# Side-chain preferences of a minibinder against sconC

The target is the E3 ubiquitin ligase complex SCF subunit sconC, represented by this sequence: MAEKMLVMTSNDGKNIEVPRDVAERSLLIKNMLEDLGDPTEPIPIPNVSENVLSKVLEWCAHHRNDPPSSADDDDSRRKTTDIEEWDQKFMQVDQEMLFEIILAANYLDIKPLLDIGCKTVANMIKGKSPEEIRKTFNIQNDFTPEEEDQIRRENEWAEDR

The starting design is a minibinder of 93 residues: SRELRRREKAYEQIFRLLILYIVRLLIRKPGFTEEQILNQFDVLAGIAKLIFEFLIAEEPEEYRPALFDFLDWMYRKFLREGREKIREWFRRQ

The two are predicted to dock like this:
């Protein structure tokens, strides 16, 4: 069967060509194509830059043959932060890109990718003290004096709990 | 129990820091309106809650129900506070 291609246009105006089955890992795209069939024009993706869209589509291409998620995975109570090796390497990106991938996965409705992004952040947090978290996210370098004062007052109040 | 309260305090401090990081990440993005930033914040705050569901799911079973309830409280509190910080930032512009 010949591979059907789509063209997506990123928020910054760049076109990306992608196989249809790769794009349909996004439920947003899948539902649109069910309604409209084969598009005659590039599909605009207004919330996602080219860099982020390329990363997301790389993930979709690697996972193009994954079986559908199933309600049998009703082990939601046995949630884990385990991530397979390829996905771990995929998520070795800077923190801005990580949160952009998470936003894009949410917008495009790519639940498995969203979950992997969330697990990646959970693993950055797991087992760390608040001081270690401040270093991980570089928070203290960016506060204004007014913000610092407000944060100190809130922390003092929280410590009484 | 004392151990439960210790876990709650740690989670609250860390959740607050994650929310603050998200606010700072978003307000630095060029080319977005206040409403666009608030919408992205609402999404990322909900994602912060999901992240913490993964963390709490690994806690001892005896603490999980209380920790999930506490997460709901943290989420509501810091959603409001984060939105206000974003609005305050834009008022200063």
């Amino acid at each position: 069967m010949a591979e059907k291609m789509l063209v997506m246009t990123s928020n910054d105006g760049k076109n990306i060509e992608v196989p249809r089955d790769v794009a349909e890992r996004s439920l947003l795209i899948k539902n649109m194509l069910e309604d409209l069939g084969d598009p005659t024009e590039p599909i605009p993706i207004p919330n996602v830059s080219e860099n982020v869209l390329s990363k997301v589509l790389e993930w979709c291409a690697h996972h193009r043959n994954d079986p559908p998620s199933s309600a049998d995975d009703d082990d939601s109570r046995r949630k884990t932060t385990d991530i397979e090796e390829w996905d771990q390497k995929f998520m070795q990106v800077d923190q801005e890109m990580l949160f952009e991938i998470i936003l894009a996965a949410n917008y495009l409705d790519i639940k498995p990718l969203l979950d992997i992004g969330c697990k990646t952040v959970a693993n950055m947090i797991k087992g760390k003290s608040p001081e270690e978290i401040r270093k991980t996210f570089n928070i203290q370098n960016d506060f204004t004096p007014e913000e610092e004062d407000q944060i100190r007052r809130e922390n003092e109040w929280a410590e009484d709990r | 129990s004392r151990e439960l309260r210790r876990r709650e305090k740690a989670y609250e401090q860390i959740f607050r820091l994650l929310i603050l990081y998200i606010v700072r990440l978003l307000i630095r993005k060029p080319g977005f309106t206040e409403e666009q930033i608030l919408n992205q914040f609402d999404v990322l705050a909900g994602i912060a809650k999901l992240i913490f569901e993964f963390l709490i799911a690994e806690e001892p079973e005896e603490y999980r129900p209380a920790l999930f309830d506490f997460l709901d409280w943290m989420y509501r509190k810091f959603l409001r506070e984060g939105r206000e910080k974003i609005r305050e930032w834009f008022r200063r512009q």

The site is largely helical. Binder helix 1 lies against target F99, P130, I133, F137 and I139, while helix 2 covers target I102, L103, L114, C118, V121 and A122. Mostly polar target loops, S76 to T81 and N138 to F143, border this hydrophobic surface. All structures and binding outcomes here are computed predictions, not measurements. Each round modifies the running best, initially the starting design.

## Round 1: Q13→H

The predicted effect of Q13→H on binding, judged against the running best, is neutral. Histidine on helix 1 rests against target P130 just as glutamine does, so either polar side chain appears adequate.

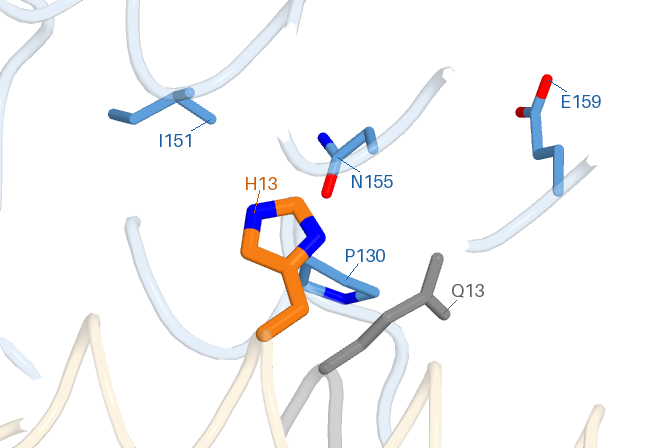
Q13→H near target P130, I151 and N155, with the old side chain gray, the new one orange and target residues blue. These views use one predicted model apiece and draw its polar contacts as dashes; the text counts only contacts that most of the models share.

## Round 2: K77→Y

K77→Y seems not to matter for predicted binding. Neither residue at this helix 3 position makes a lasting target contact. Elsewhere, binder I22 leaves target F99 without evident cost.

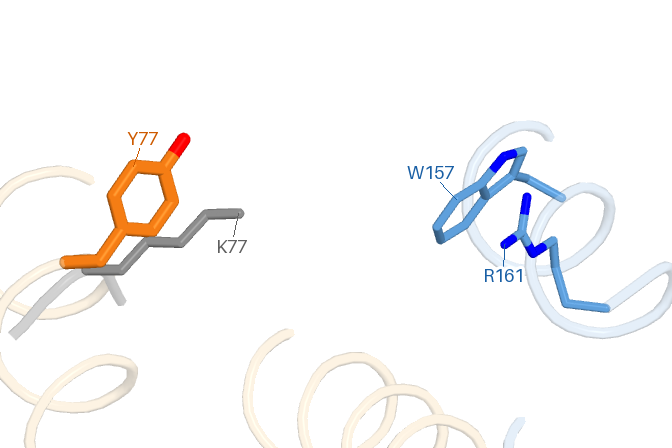
K77→Y with target W157 and R161.

## Round 3: K9→R

The K9→R variant is predicted to bind neither more strongly nor more weakly than the running best. On helix 1, lysine only grazes target E159, and arginine finds no stable partner. Binder R16 exchanges contact with target I151 for a hydrogen bond to N155.

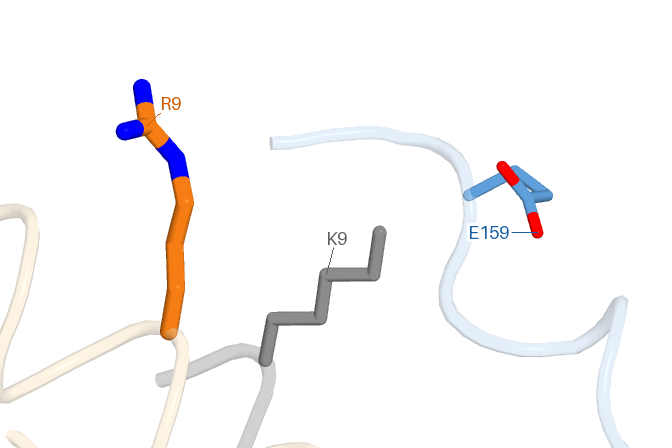
K9→R with target E159.

## Round 4: I51→M

The computed effect of I51→M is neutral. Isoleucine on helix 2 sits against target C118, V121 and A122. Methionine gives up A122, while binder L44 gains target F99. The patch seems to accept a more flexible hydrophobic side chain.

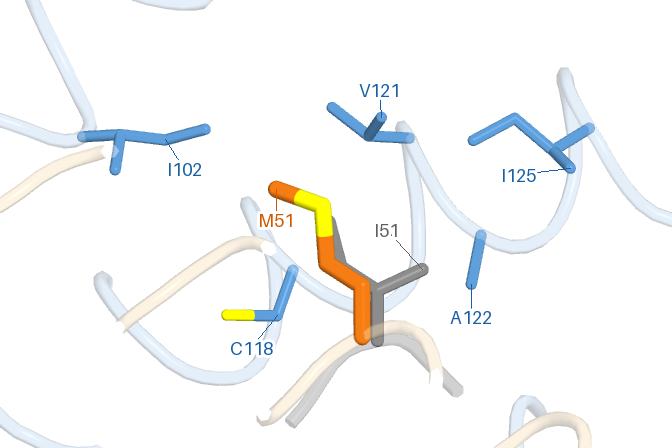
I51→M among target C118, V121 and A122.

## Round 5: V43→T

V43→T appears to make no difference to modelled binding. Threonine has much the same branched shape as valine, which probably explains why it preserves the helix 2 contacts with target L103 and N106.

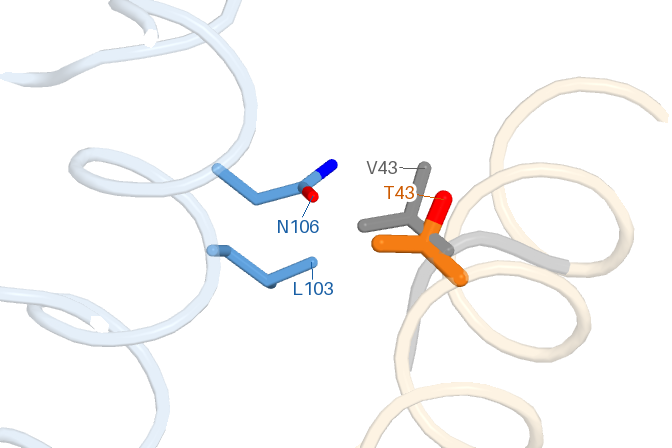
V43→T beside target L103 and N106.

## Round 6: K29→I and I51→K

The variant with K29→I and I51→K is predicted to be a far weaker binder than the running best. It cannot be placed reliably on the target, so its contacts are unknown. One swap removes the binder loop's salt bridge to target E100, and the other points a charge at target C118, V121 and A122. Burying lysine there is plausibly costly, but the two effects cannot be separated.

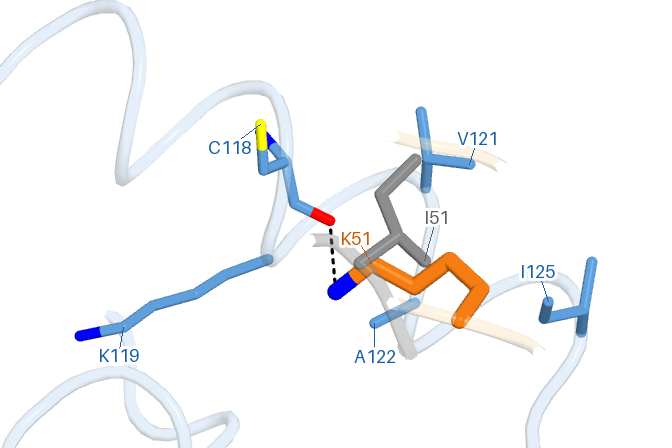
I51→K with target C118, V121, A122 and I125.

## Round 7: A57→S and K77→R

Together, A57→S and K77→R have a neutral effect on predicted binding. Where alanine on helix 2 only brushes target K79, serine hydrogen bonds to its backbone and touches target R77. The binder's new arginine, unlike its lysine, forms a salt bridge with target E154. These polar contacts may merely repay the cost of displacing water.

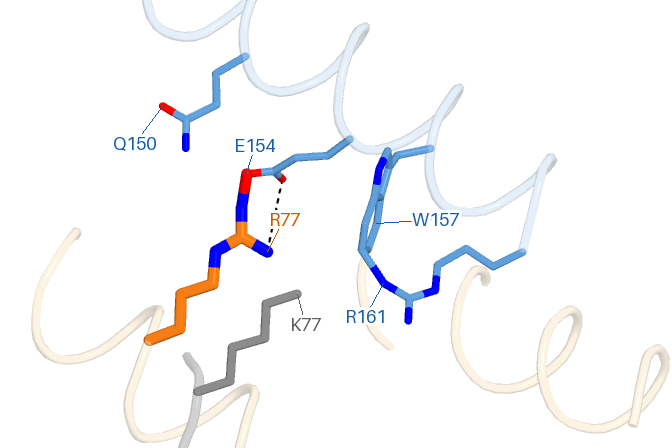
K77→R with target Q150, E154 and W157.

## Round 8: E12→D and R64→K

E12→D and R64→K seem unimportant for computed binding. Both preserve charge at positions with little interface role. The shorter aspartate on helix 1 loses a glancing contact with target A158, and neither residue at position 64 on helix 3 steadily engages the target.

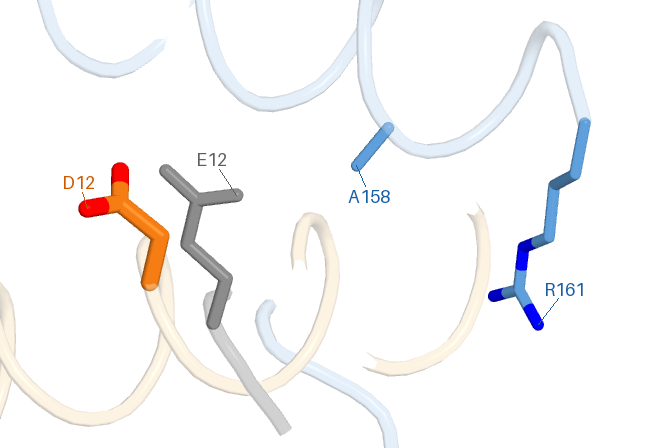
E12→D with target A158 and R161.

## Round 9: I51→Y and F54→E

The variant carrying I51→Y and F54→E is the weaker binder in the prediction. Tyrosine keeps the isoleucine's partners. Phenylalanine on helix 2 nestles against target K79, T80, C118 and K119, whereas glutamate scarcely reaches T80 and K119. Lost aromatic packing is a likely cause, although the bulkier tyrosine may contribute.

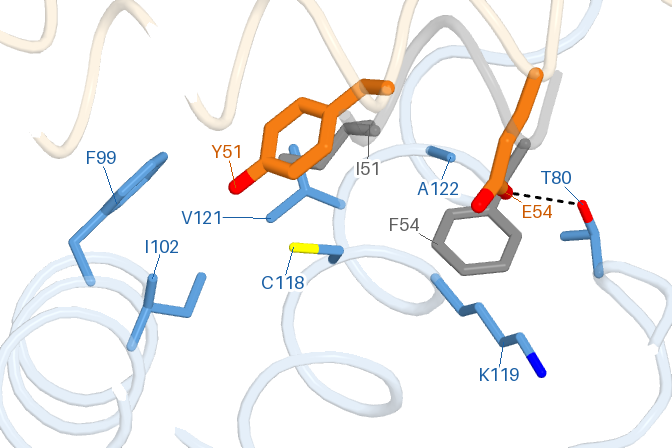
I51→Y and F54→E with target T80, C118, K119, V121 and A122.

## Round 10: Q13→Y and E58→K

The effect of Q13→Y with E58→K is a reduction in predicted binding. Tyrosine retains target P130, although binder L17 loses target P130 and I133. Glutamate on helix 2 hydrogen bonds to target T81 and pairs with K126, and lysine does neither. Charge reversal is a reasonable explanation, but neither swap is tested alone.

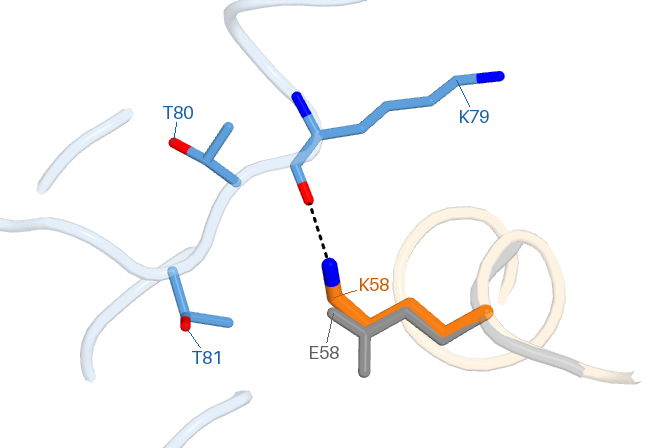
E58→K near target K79, T80 and T81, with the old binder laid onto the new pose.

## Round 11: R16→Y and R24→Y

R16→Y and R24→Y seem to leave predicted binding unchanged. On helix 1, R16 touches target I151, while R24 bonds to the target's D142 backbone and pairs with E147. Neither tyrosine holds a contact, which suggests that these arginine interactions contribute little overall.

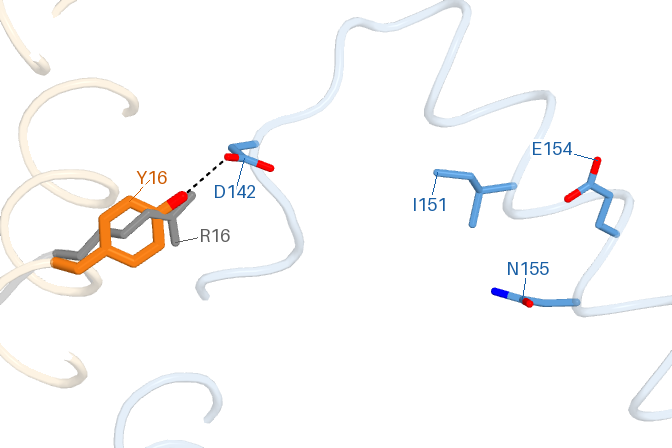
R16→Y with target D142, I151 and N155.

## Round 12: R24→H

The R24→H variant is expected to bind about as well as the running best, still the starting design. Histidine hydrogen bonds to target D142 but lacks the salt bridge to E147, which again looks dispensable. Binder Y21 gains a hydrogen bond to target Q95.

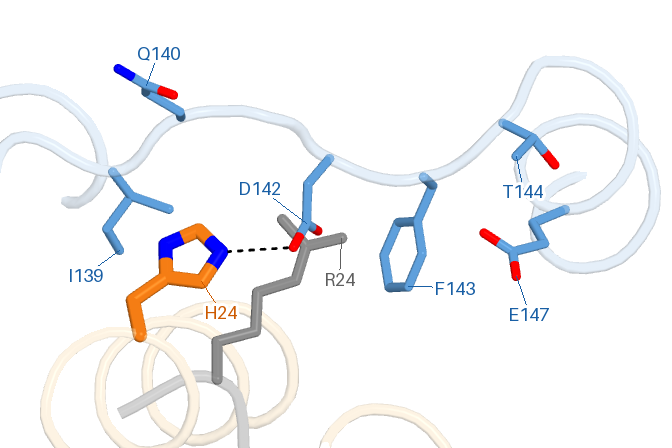
R24→H with target D142, F143 and E147.

## Round 13: R24→Q

The predicted effect of R24→Q is an improvement, and this variant becomes the running best. Glutamine leaves target D142 and E147 to hydrogen bond with the backbone of N138 and Q140. Its amide may fit this loop better than arginine, histidine or tyrosine does. Binder E53 also gains a hydrogen bond to target S76 and a salt bridge to R77, so the benefit need not be wholly local.

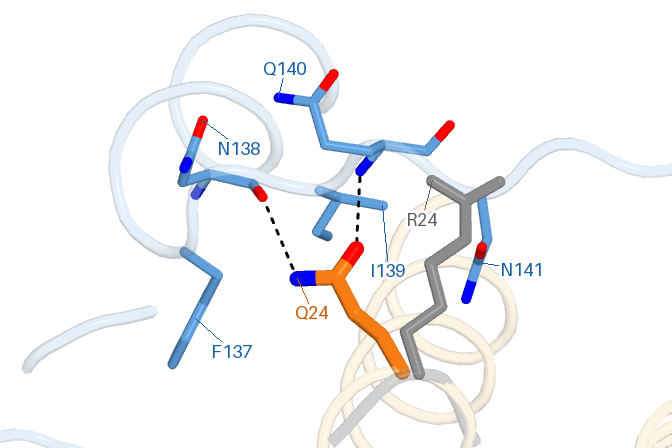
R24→Q near target N138, I139 and Q140, with the old binder laid onto the new pose.

## Round 14: K85→R

K85→R seems not to matter for modelled binding and is not carried forward. Both side chains reach from helix 3 to lie against target F143 and pair with E147. Arginine drops the lysine's hydrogen bond to the target's D142 backbone without apparent penalty.

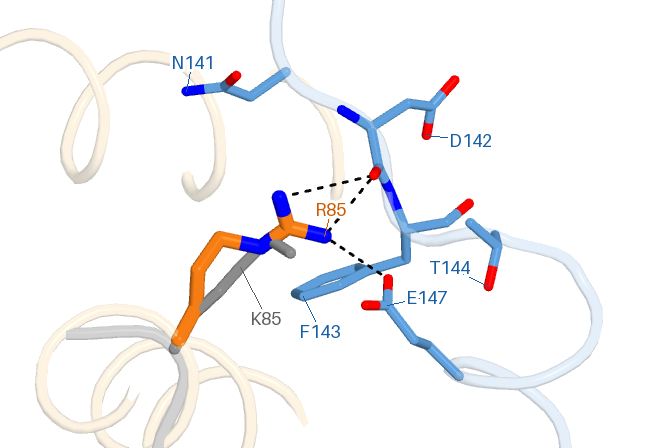
K85→R with target D142, F143 and E147.

## Round 15: Y21→L and D72→I

The variant with Y21→L and D72→I is computed to be neither stronger nor weaker. Leucine on helix 1 covers target F99, F137 and I139 as tyrosine does, suggesting that a ring is not essential. On helix 3, aspartate only skims target R77, and isoleucine has no regular partner. Binder E53 loses its bonds to target S76 and R77.

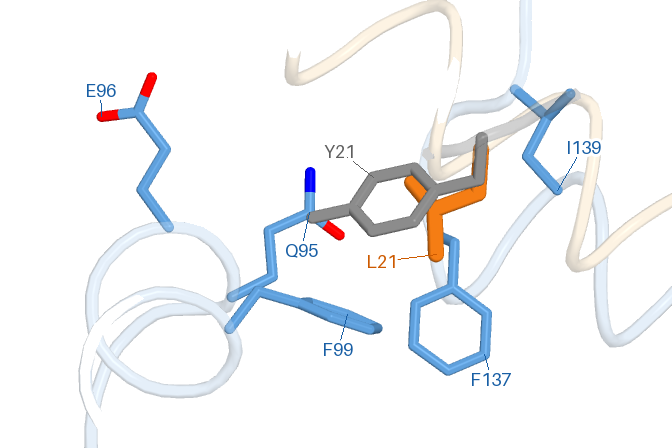
Y21→L among target F99, F137 and I139.

## Round 16: I14→A and K85→R

The effect of I14→A with K85→R is an improvement in predicted binding, and both swaps join Q24 in the running best. Isoleucine on helix 1 presses against target I133, whereas alanine hardly reaches I125 and I133. Arginine keeps target F143, bonds to the backbone of N141 instead of D142, and lacks the E147 salt bridge.

Since K85→R alone is neutral, the gain appears to require I14→A, by itself or in combination. A smaller side chain may let helix 2 settle differently, as binder F52 now meets target I125 and binder I47 meets target N106.

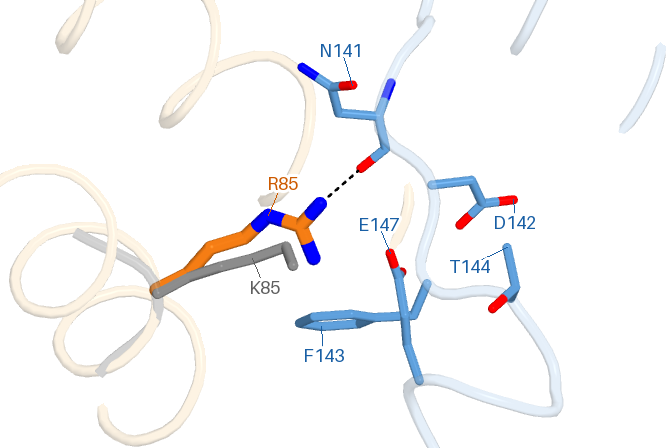
K85→R with target N141, D142 and F143.

## Round 17: Q24→V and E53→S

Together, Q24→V and E53→S seem to hurt predicted binding. Valine touches target F143, but its side chain cannot reproduce the hydrogen bonds to N138 and Q140. Serine on helix 2 loses the glutamate's hold on target S76 and R77, and the binder shifts position. Releasing both target loops at once may explain the decline, though neither swap can be singled out.

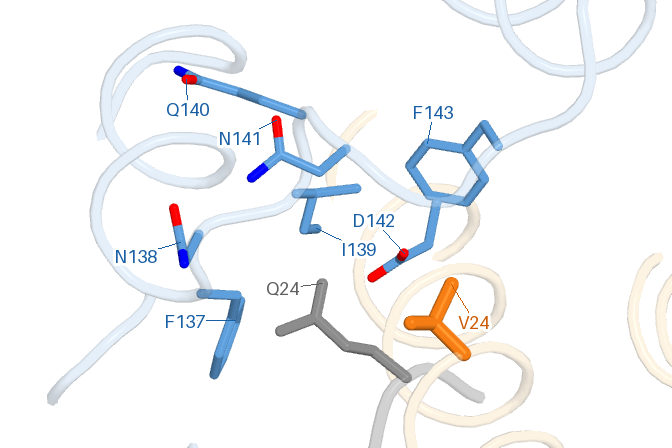
Q24→V with target N138, Q140 and F143.

## Round 18: L50→R and I51→A

The variant with L50→R and I51→A is predicted to bind about as strongly as the running best, which stays in place. Arginine on helix 2 keeps target C118 and trades L114 for a salt bridge with D115. Alanine retains target V121 and A122 but loses C118. Binder L18 gains target V121, I125 and F137, perhaps compensating. Binder Q24 also loses its hydrogen bonds, and the contacts leave unclear why this carries no net cost.

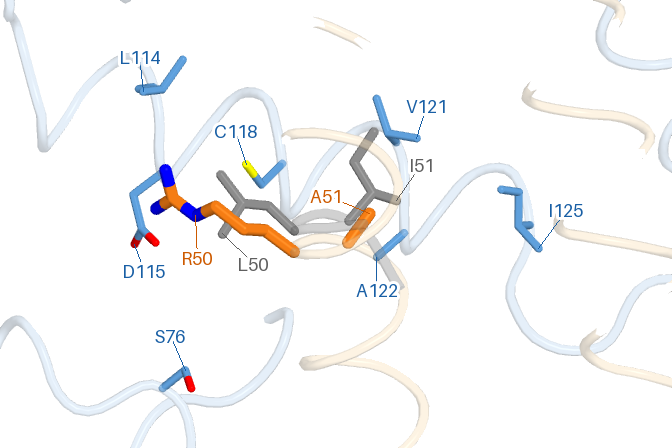
L50→R and I51→A with target L114, D115, C118, V121 and A122.

## The best design and what the target favors

The best design comes from round 16, carries I14→A, R24→Q and K85→R, and is predicted to bind far better than the start.

Its sequence is: SRELRRREKAYEQAFRLLILYIVQLLIRKPGFTEEQILNQFDVLAGIAKLIFEFLIAEEPEEYRPALFDFLDWMYRKFLREGRERIREWFRRQ

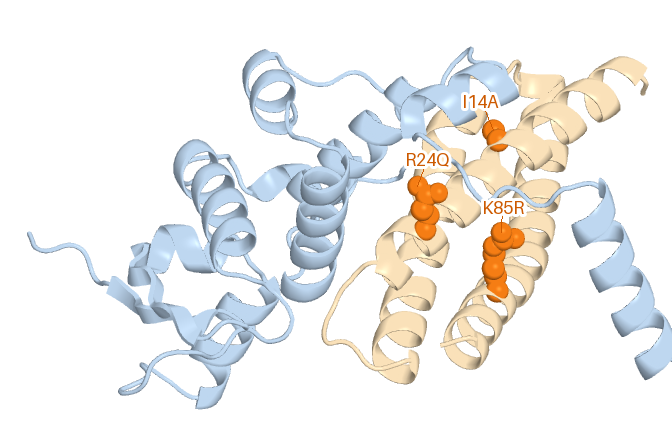
The whole final complex, with the target pale blue, the binder pale orange and side chains that differ from the start as orange spheres.

The predictions favor a hydrophobic face spanning two binder helices. On helix 1, L17, L20, Y21 and L25 cover target F99, P130, I133, F137, I139 and F143. On helix 2, V43, L44, I47, L50, I51, F54 and L55 follow the target surface from I102 to I125. There is latitude at binder position 43 for threonine, at 21 for leucine, and at 51 for methionine, or for alanine alongside R50. A small residue is favored at position 14, at least together with R85.

Around this face, the predictions favor polar side chains matched to the target's loops: glutamine at binder position 24 for the N138 and Q140 backbone, and glutamates at 53 and 58 for target R77 and K126. Extra peripheral salt bridges offer no reliable gain.

The evidence on what to avoid comes entirely from paired swaps. With that caution, the predictions disfavor lysine at binder position 51 combined with loss of K29, glutamate in place of F54 beside a bulky Y51, charge reversal at 58 alongside Y13, and the joint removal of Q24 and E53.